# Mutational analysis of a minibinder against a formyl transferase C-terminal domain-containing protein

The target is a formyl transferase C-terminal domain-containing protein from an Acidimicrobiales bacterium.

Target sequence, possibly a single domain: MCEKGTELLIDCFKLGFGVPKPQIGDAVYAHKIKPEEHQIQWTQSASQIHRVIRLGNAWTLVGGKRVRILEASFDDHADLKAGEIKGVEVGTGKGSINLITVKPEGRNELPAADWINGLRLGAEARLGE

Starting minibinder: NRKIKEILLNIYYNREKYKDYSAEELYDKVKDELKKYAEKYGISEYDYEPFLWKLDDGVDYDNLEPFLEILKEIIQYL

This is the structural model for those sequences.
């Protein structure tokens, strides 16, 4: 049984070594993928989203599938609603993000333009869902 | 989870069978097996998703060795 007084060692026990546990997932792996630290909130400003992207491990959804955003720039002008994508431009709460390099789940990174061309998105395409 | 470990162990022990796979193909295989397990036992995607995120780092390489090393590391944690 894990003890509160050994919290640094508790992560090792929560990884399933040495002690039987319910299926709560490994705390170390779960901490790596915290939704609020890593999932892009497209309703935020472009500058804030860009800052999140520069920290690394930023990701979004397209058609329910994960894609990491590895490199982007931002602009103060937005003709798109938050989450809407046209070409490599994505609308935000204030301004827009221009995608440069992405890594779709289970695939190597590639230029965002090539990724978008391969997706064949419609005019109403949205990121974040 | 013991069943997640069993699935990953089976793939790792049979790795010679997959020696001609790309890392992308083996990633897809692992994801499919974990998804089938979760559907069969009513288990949340959150239970296996962190392991897929870790394995995804191994897809960035030209060969299977980094992917298999990450897979072994995950098995040792489970």
């Amino acid at each position: 049984m894990c003890e509160k007084g050994t919290e640094l060692l508790i992560d090792c026990f929560k990884l399933g070594f040495g002690v039987p546990k319910p299926q709560i997932g490994d705390a170390v792996y779960a901490h790596k993928i915290k939704p609020e630290e890593h999932q892009i909130q497209w309703t935020q400003s472009a500058s804030q989203i860009h800052r999140v992207i520069r920290l690394g491990n930023a990701w979004t959804l397209v058609g329910g599938k994960r894609v990491r955003i590895l490199e982007a720039s931002f602009d103060d002008h937005a003709d798109l609603k938050a989450g809407e994508i046209k070409g490599v431009e994505v609308g935000t709460g204030k301004g827009s993000i221009n995608l440069i390099t992405v890594k779709p789940e289970g695939r190597n990174e590639l230029p965002a333009a090539d990724w978008i061309n391969g997706l064949r998105l419609g005019a109403e395409a949205r990121l974040g869902e | 989870n013991r069943k997640i470990k069993e699935i990953l162990l089976n793939i790792y022990y049979n790795r010679e069978k997959y020696k001609d796979y790309s890392a992308e193909e083996l990633y897809d295989k692992v994801k499919d097996e974990l998804k089938k397990y979760a559907e069969k036992y009513g288990i949340s995607e959150y239970d296996y998703e962190p392991f897929l995120w870790k394995l995804d780092d191994g897809v960035d390489y030209d060969n299977l060795e980094p992917f298999l090393e990450i897979l072994k590391e995950i098995i040792q944690y489970l």

All structures and outcomes are computed predictions, and none has been confirmed by experiment.

1. Tyr27His + Asp56His is predicted to bind far worse than the starting design, which remains the current lead. Binder Tyr27 originally hydrogen-bonds to target Glu105, while Asp56 forms a salt bridge with target Lys103 and a hydrogen bond to the Gly106 backbone. The mutant cannot be placed reliably. Losing the negative charge is a plausible cause, but either histidine could be responsible.

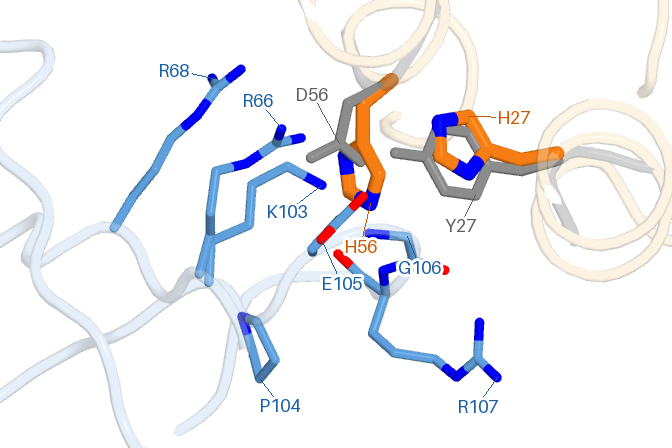
Tyr27His + Asp56His laid onto the earlier pose near target Lys103, Glu105 and Gly106, with old side chains gray, new ones orange and target residues blue. Dashes in these pictures mark polar contacts in a single prediction; some don't hold up in repeat predictions, and the text doesn't count them.

2. Glu24Met underperforms in silico and is dropped. Methionine, on binder helix 2, still lies against target Arg107, but the hydrogen bond to the Asn108 backbone disappears. The binder also shifts, separating its Gln76 from target Phe17. The contacts do not establish which change matters.

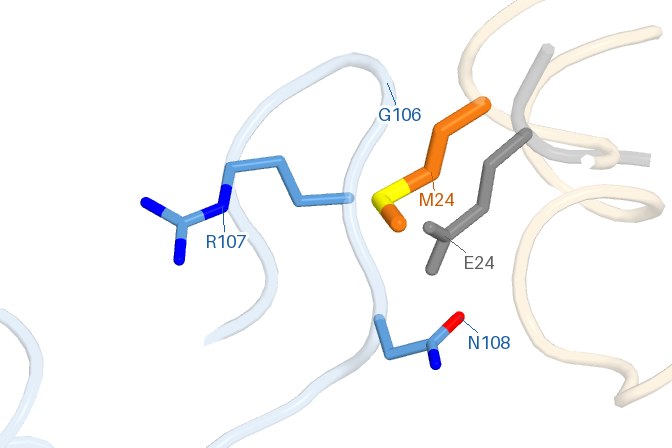
Glu24Met beside target Gly106, Arg107 and Asn108.

3. Glu24Asn + Glu73Asp + Gln76Gly + Tyr77Lys leaves predicted binding about the same and is not kept. Binder residue 24 exchanges its contacts with target Arg107 and Asn108 for a hydrogen bond to the Gly106 backbone, and the mutated helix 4 residues release target Phe17 and Tyr29. Binder Tyr61 moves onto the target's Gly106–Asn108 loop, perhaps offsetting the losses.

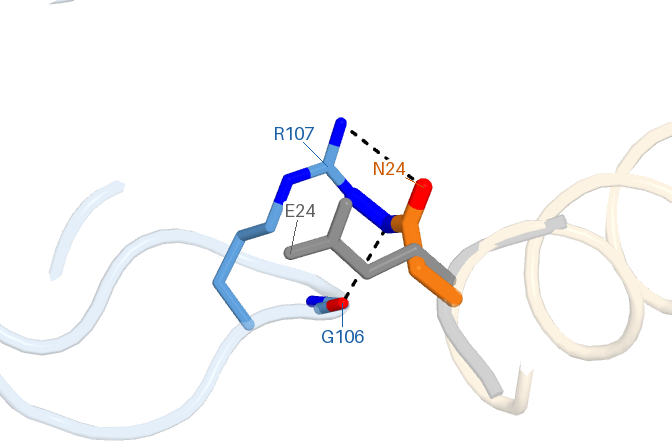
Glu24Asn near target Gly106 and Arg107, with the old binder laid onto the new pose.

4. Glu73Arg makes no appreciable difference in silico, so the current lead stands. This helix 4 glutamate only grazes target Tyr29, and arginine finds no lasting partner, suggesting a peripheral position. In the shifted pose, binder Tyr61 engages the target loop, Val59 leaves it, and Glu24 loses its hydrogen bond there.

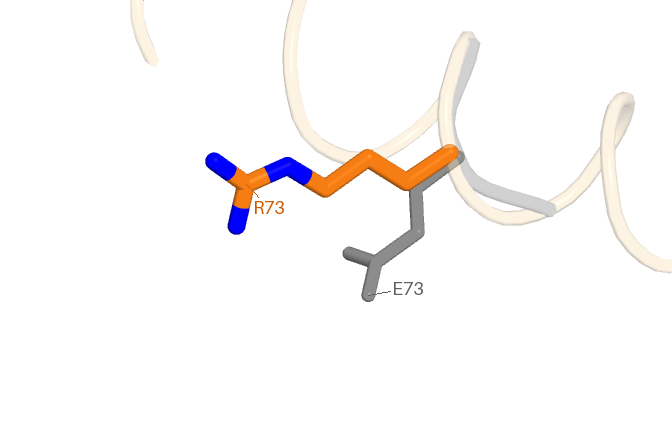
Glu73Arg, with the old binder laid onto the new pose and no target residue near enough to draw.

5. Tyr27Trp + Pro50Phe is less likely to bind, by the model, and is set aside. Tryptophan still covers target Glu105 and Gly106 but loses tyrosine's hydrogen bond to Glu105. Binder residue 50 only brushes target Ile33 in either form. The missing hydroxyl may matter, although the second mutation and a different overall pose leave this uncertain.

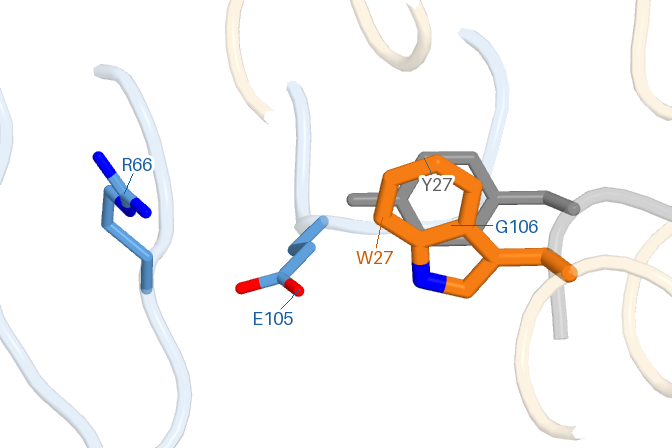
Tyr27Trp with target Arg66, Glu105 and Gly106.

6. Ile74Val is predicted to bind about as well as the current lead and is not adopted. The shorter helix 4 side chain no longer reaches target Tyr29. Binder Asp56 gains a salt bridge to target Arg68 while binder Asp60 loses one to Lys103, so the changes may roughly cancel.

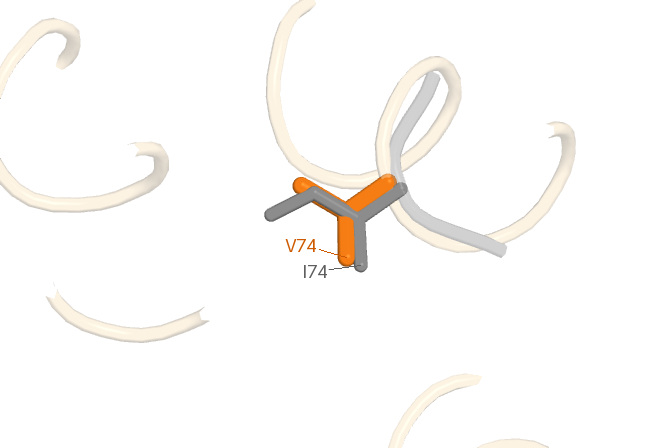
Ile74Val, with the old binder superposed on the new pose and no target residue within drawing range.

7. Lys54Met + Gln76Asp is predicted to improve binding and becomes the current lead. Lys54, on binder helix 3, rests on target Tyr29 close to the positive Lys32, whereas methionine meets target Ile24 and Val28. Binder residue 76 loses its contact with target Phe17. Replacing charge repulsion with hydrophobic contact is a reasonable explanation, though neither mutation is tested alone.

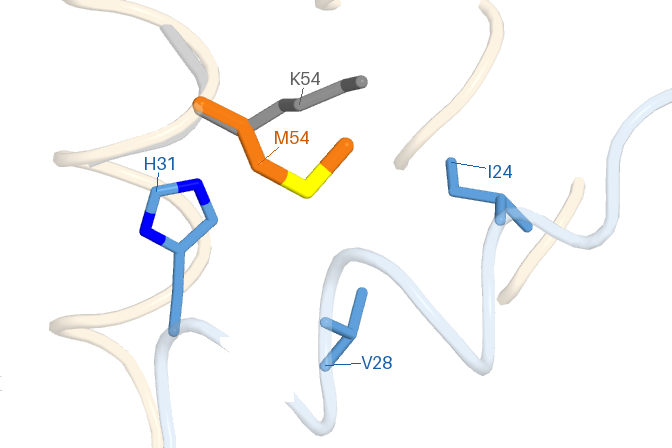
Lys54Met near target Ile24, Val28 and His31, with the old binder laid onto the new pose.

8. Glu24Tyr + Trp53Tyr is predicted to impair binding severely and is rejected. In the current lead, binder Glu24 contacts target Arg107 and Asn108, and Trp53 on helix 3 spans target His31, Trp59, Arg66 and Arg68. No dependable pose emerges for the mutant. Tyrosine's smaller ring may be unable to cover the surface that tryptophan does, but the paired mutations prevent firm attribution.

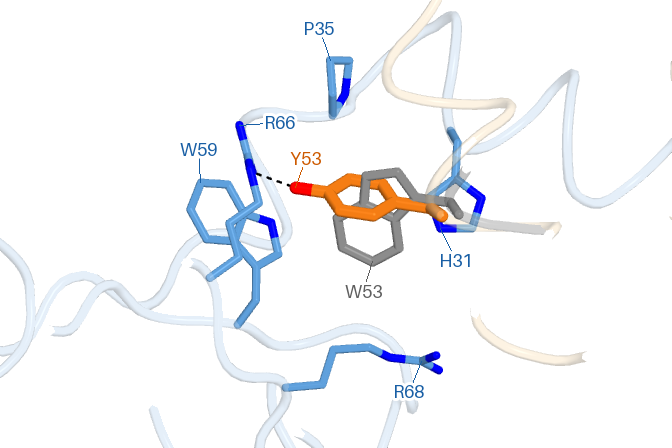
Trp53Tyr among target His31, Trp59, Arg66 and Arg68.

9. Glu49Phe outperforms the current lead in silico and replaces it. The helix 3 glutamate by now makes only glancing contact with target Arg66, whereas phenylalanine lies against both Pro35 and Arg66. An aromatic face probably suits the proline ring and arginine's long side chain. Binder Trp53 also resettles, leaving target Arg66 while gaining contact with Asn57 and a backbone hydrogen bond to Arg68.

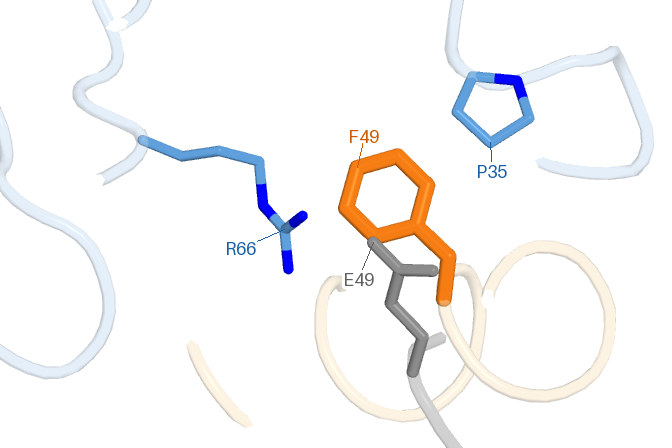
Glu49Phe beside target Pro35 and Arg66.

10. Glu24Asp + Glu45Asp + Tyr46Arg + Leu52Met is predicted to weaken binding and is discarded. Binder Glu24 and Glu45 form salt bridges with target Arg107 and Arg66, respectively, and the aspartates lose both, probably for lack of reach. Binder Arg46 gives up tyrosine's contact with target Pro35, while residue 52 contributes little contact in either form. Any of these losses could count.

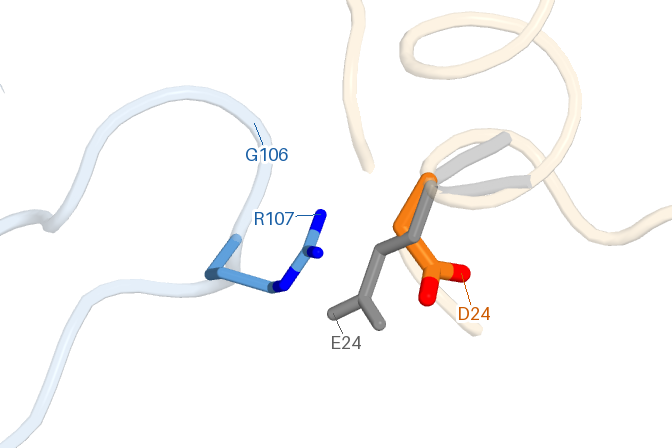
Glu24Asp near target Gly106 and Arg107, with the old binder laid onto the new pose.

11. With Lys31Glu + Phe49Tyr + Asp56Asn + Asp57Glu, the design is much less likely to bind, by the model, and the current lead stays. The salt bridges from binder Lys31 to target Glu105, Asp56 to Arg68 and Lys103, and Asp57 to Arg68 all vanish. The binder adopts a different pose against target Arg51, Arg54 and Leu55, suggesting that the original charge pattern helps position it.

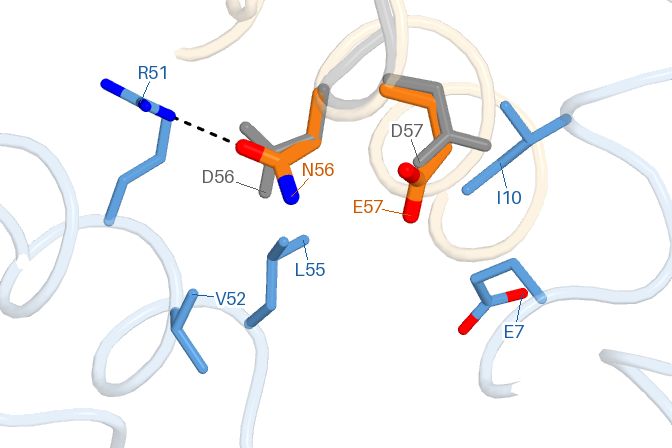
Asp56Asn + Asp57Glu near target Ile10, Arg51 and Leu55, with the old binder laid onto the new pose.

12. Glu45Lys + Phe49Tyr + Trp53Asp + Val59Tyr underperforms heavily in silico and is not retained. Without a trustworthy pose, only the former contacts offer clues. Binder Lys45 would face the positive target Arg66, and Asp53 removes the large ring lying against target Trp59 and Arg68. The tyrosines might also disturb the fit at target Pro35 and Gly106.

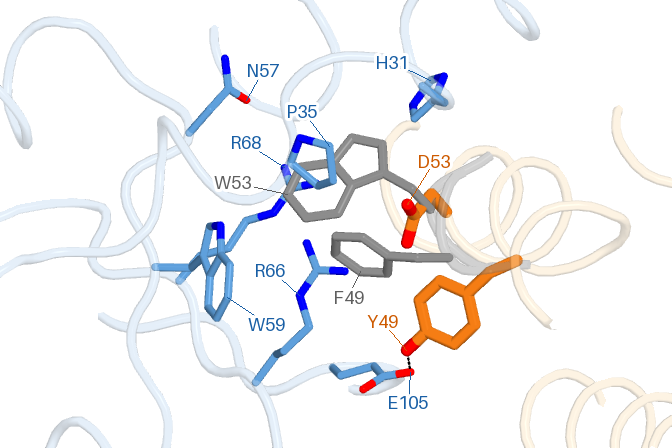
Phe49Tyr + Trp53Asp with target Pro35, Trp59, Arg66 and Arg68.

13. Glu24Asp + Tyr46Ile + Asp56Phe + Glu73Leu is predicted to bind far worse, leaving the current lead in place. The mutant's position is unresolved. Phenylalanine cannot reproduce the salt bridges from binder Asp56 to target Arg68 and Lys103, making it a likely contributor. However, the binder residues touching target Arg107 and Pro35, Glu24 and Tyr46, change too.

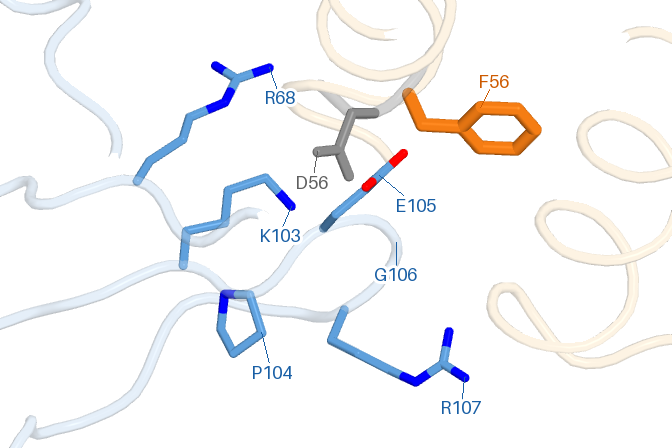
Asp56Phe laid onto the earlier pose near target Arg68, Lys103 and Gly106.

14. Tyr13Glu + Glu24Tyr + Tyr61Pro + Leu68Tyr is predicted to strengthen binding, and all four mutations carry forward. Binder Tyr24 gives up the salt bridge to target Arg107 but lies along Arg107 and Asn108, hydrogen-bonding to the latter's backbone. In the binder loop, Pro61 settles against Asn108, which Tyr61 only skimmed. Binder residues 13 and 68 make no lasting target contact, so the gain plausibly arises at 24, 61 or both. The tolerance of Tyr24 here also points to Trp53Tyr as the likelier problem in design 8.

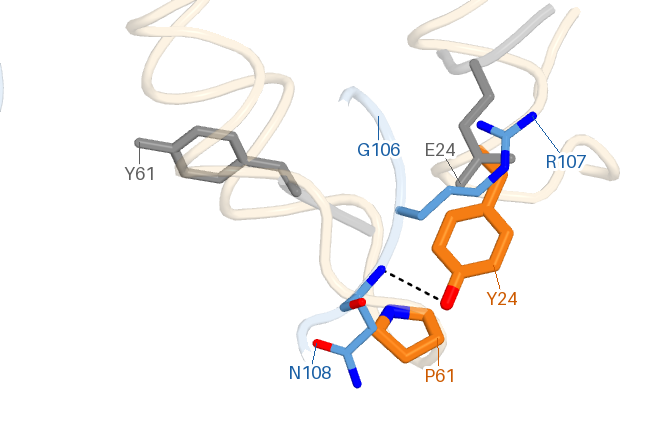
Glu24Tyr + Tyr61Pro beside target Gly106, Arg107 and Asn108.

15. Glu45His + Pro50Gln + Asp56Leu + Tyr77Arg is predicted to impair binding greatly and is dropped. In the current lead, binder Glu45 pairs with target Arg66, Pro50 meets Pro35, Asp56 bridges Arg68 and Lys103, and Tyr77 rests on Asp26. The mutant has no reliable placement. Removing two acids from this basic surface may account for much of the decline.

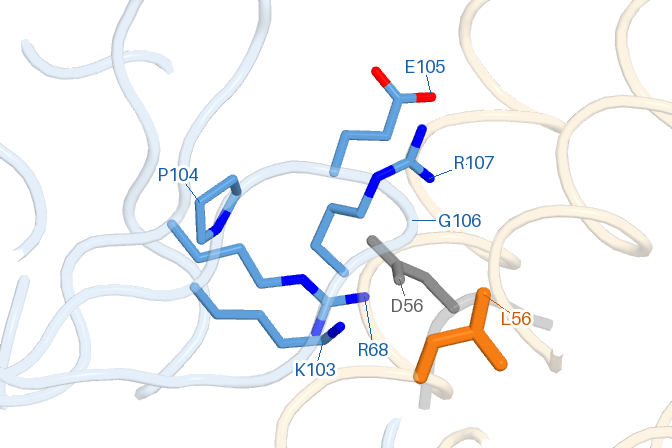
Asp56Leu laid onto the earlier pose near target Arg68, Lys103 and Glu105.

16. Asp56Glu is far less likely to bind, by the model, and is rejected. Binder Asp56 pairs with target Arg68 and Lys103 and hydrogen-bonds to the Gly106 backbone, whereas the glutamate design yields no credible pose. Because charge is conserved and nothing else changes, the site appears to require aspartate's shorter length.

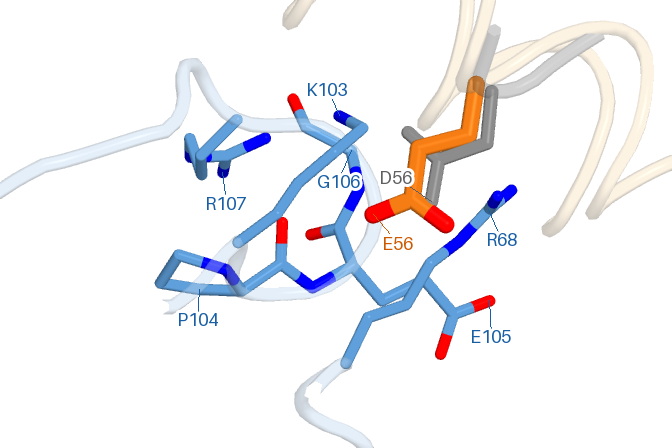
Asp56Glu laid onto the earlier pose near target Arg68, Lys103 and Gly106.

The best design overall is design 14, which has a confidently modelled interface and is predicted to bind far better than the start. It carries Tyr13Glu + Glu24Tyr + Glu49Phe + Lys54Met + Tyr61Pro + Leu68Tyr + Gln76Asp.

Final sequence: NRKIKEILLNIYENREKYKDYSAYELYDKVKDELKKYAEKYGISEYDYFPFLWMLDDGVDPDNLEPFYEILKEIIDYL

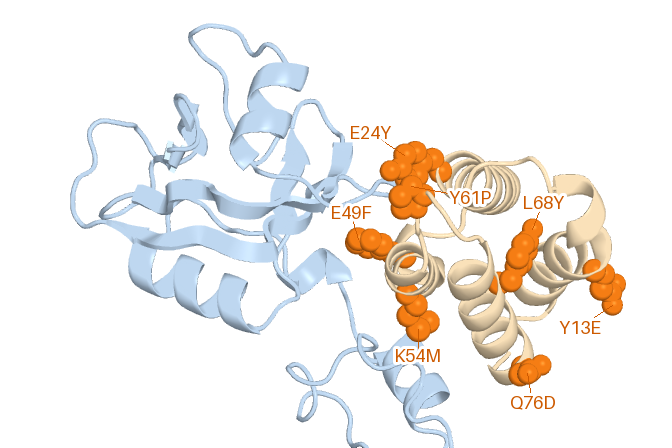
The final complex, with the target pale blue, the binder pale orange and side chains that differ from the start as orange spheres.

The predictions favor a binder whose helix 3 presents acidic and aromatic side chains to the target's strands. Aspartate at binder position 56, paired with target Arg68 and Lys103, has the clearest support, and binder Glu45 and Asp57 add salt bridges to Arg66 and Arg68. Binder Phe49 and Trp53 cover the surface around target Pro35 and Trp59, with Phe49 the only gain isolated by a single mutation. A nonpolar residue at binder position 54 also appears preferable to lysine.

Along the target's Glu105–Asn108 loop, the favored design places Tyr27 and Lys31 against Glu105, Asp28 and Val59 against Arg107, and Tyr24 and Pro61 against Asn108. Binder positions 73, 74 and 76 seem comparatively tolerant. The predictions disfavor methionine at 24 and every tested design that replaces Asp56, even with glutamate. On the weaker evidence of combined mutations, they also discourage shrinking Trp53, replacing Tyr27, and shortening or removing the acid at 45.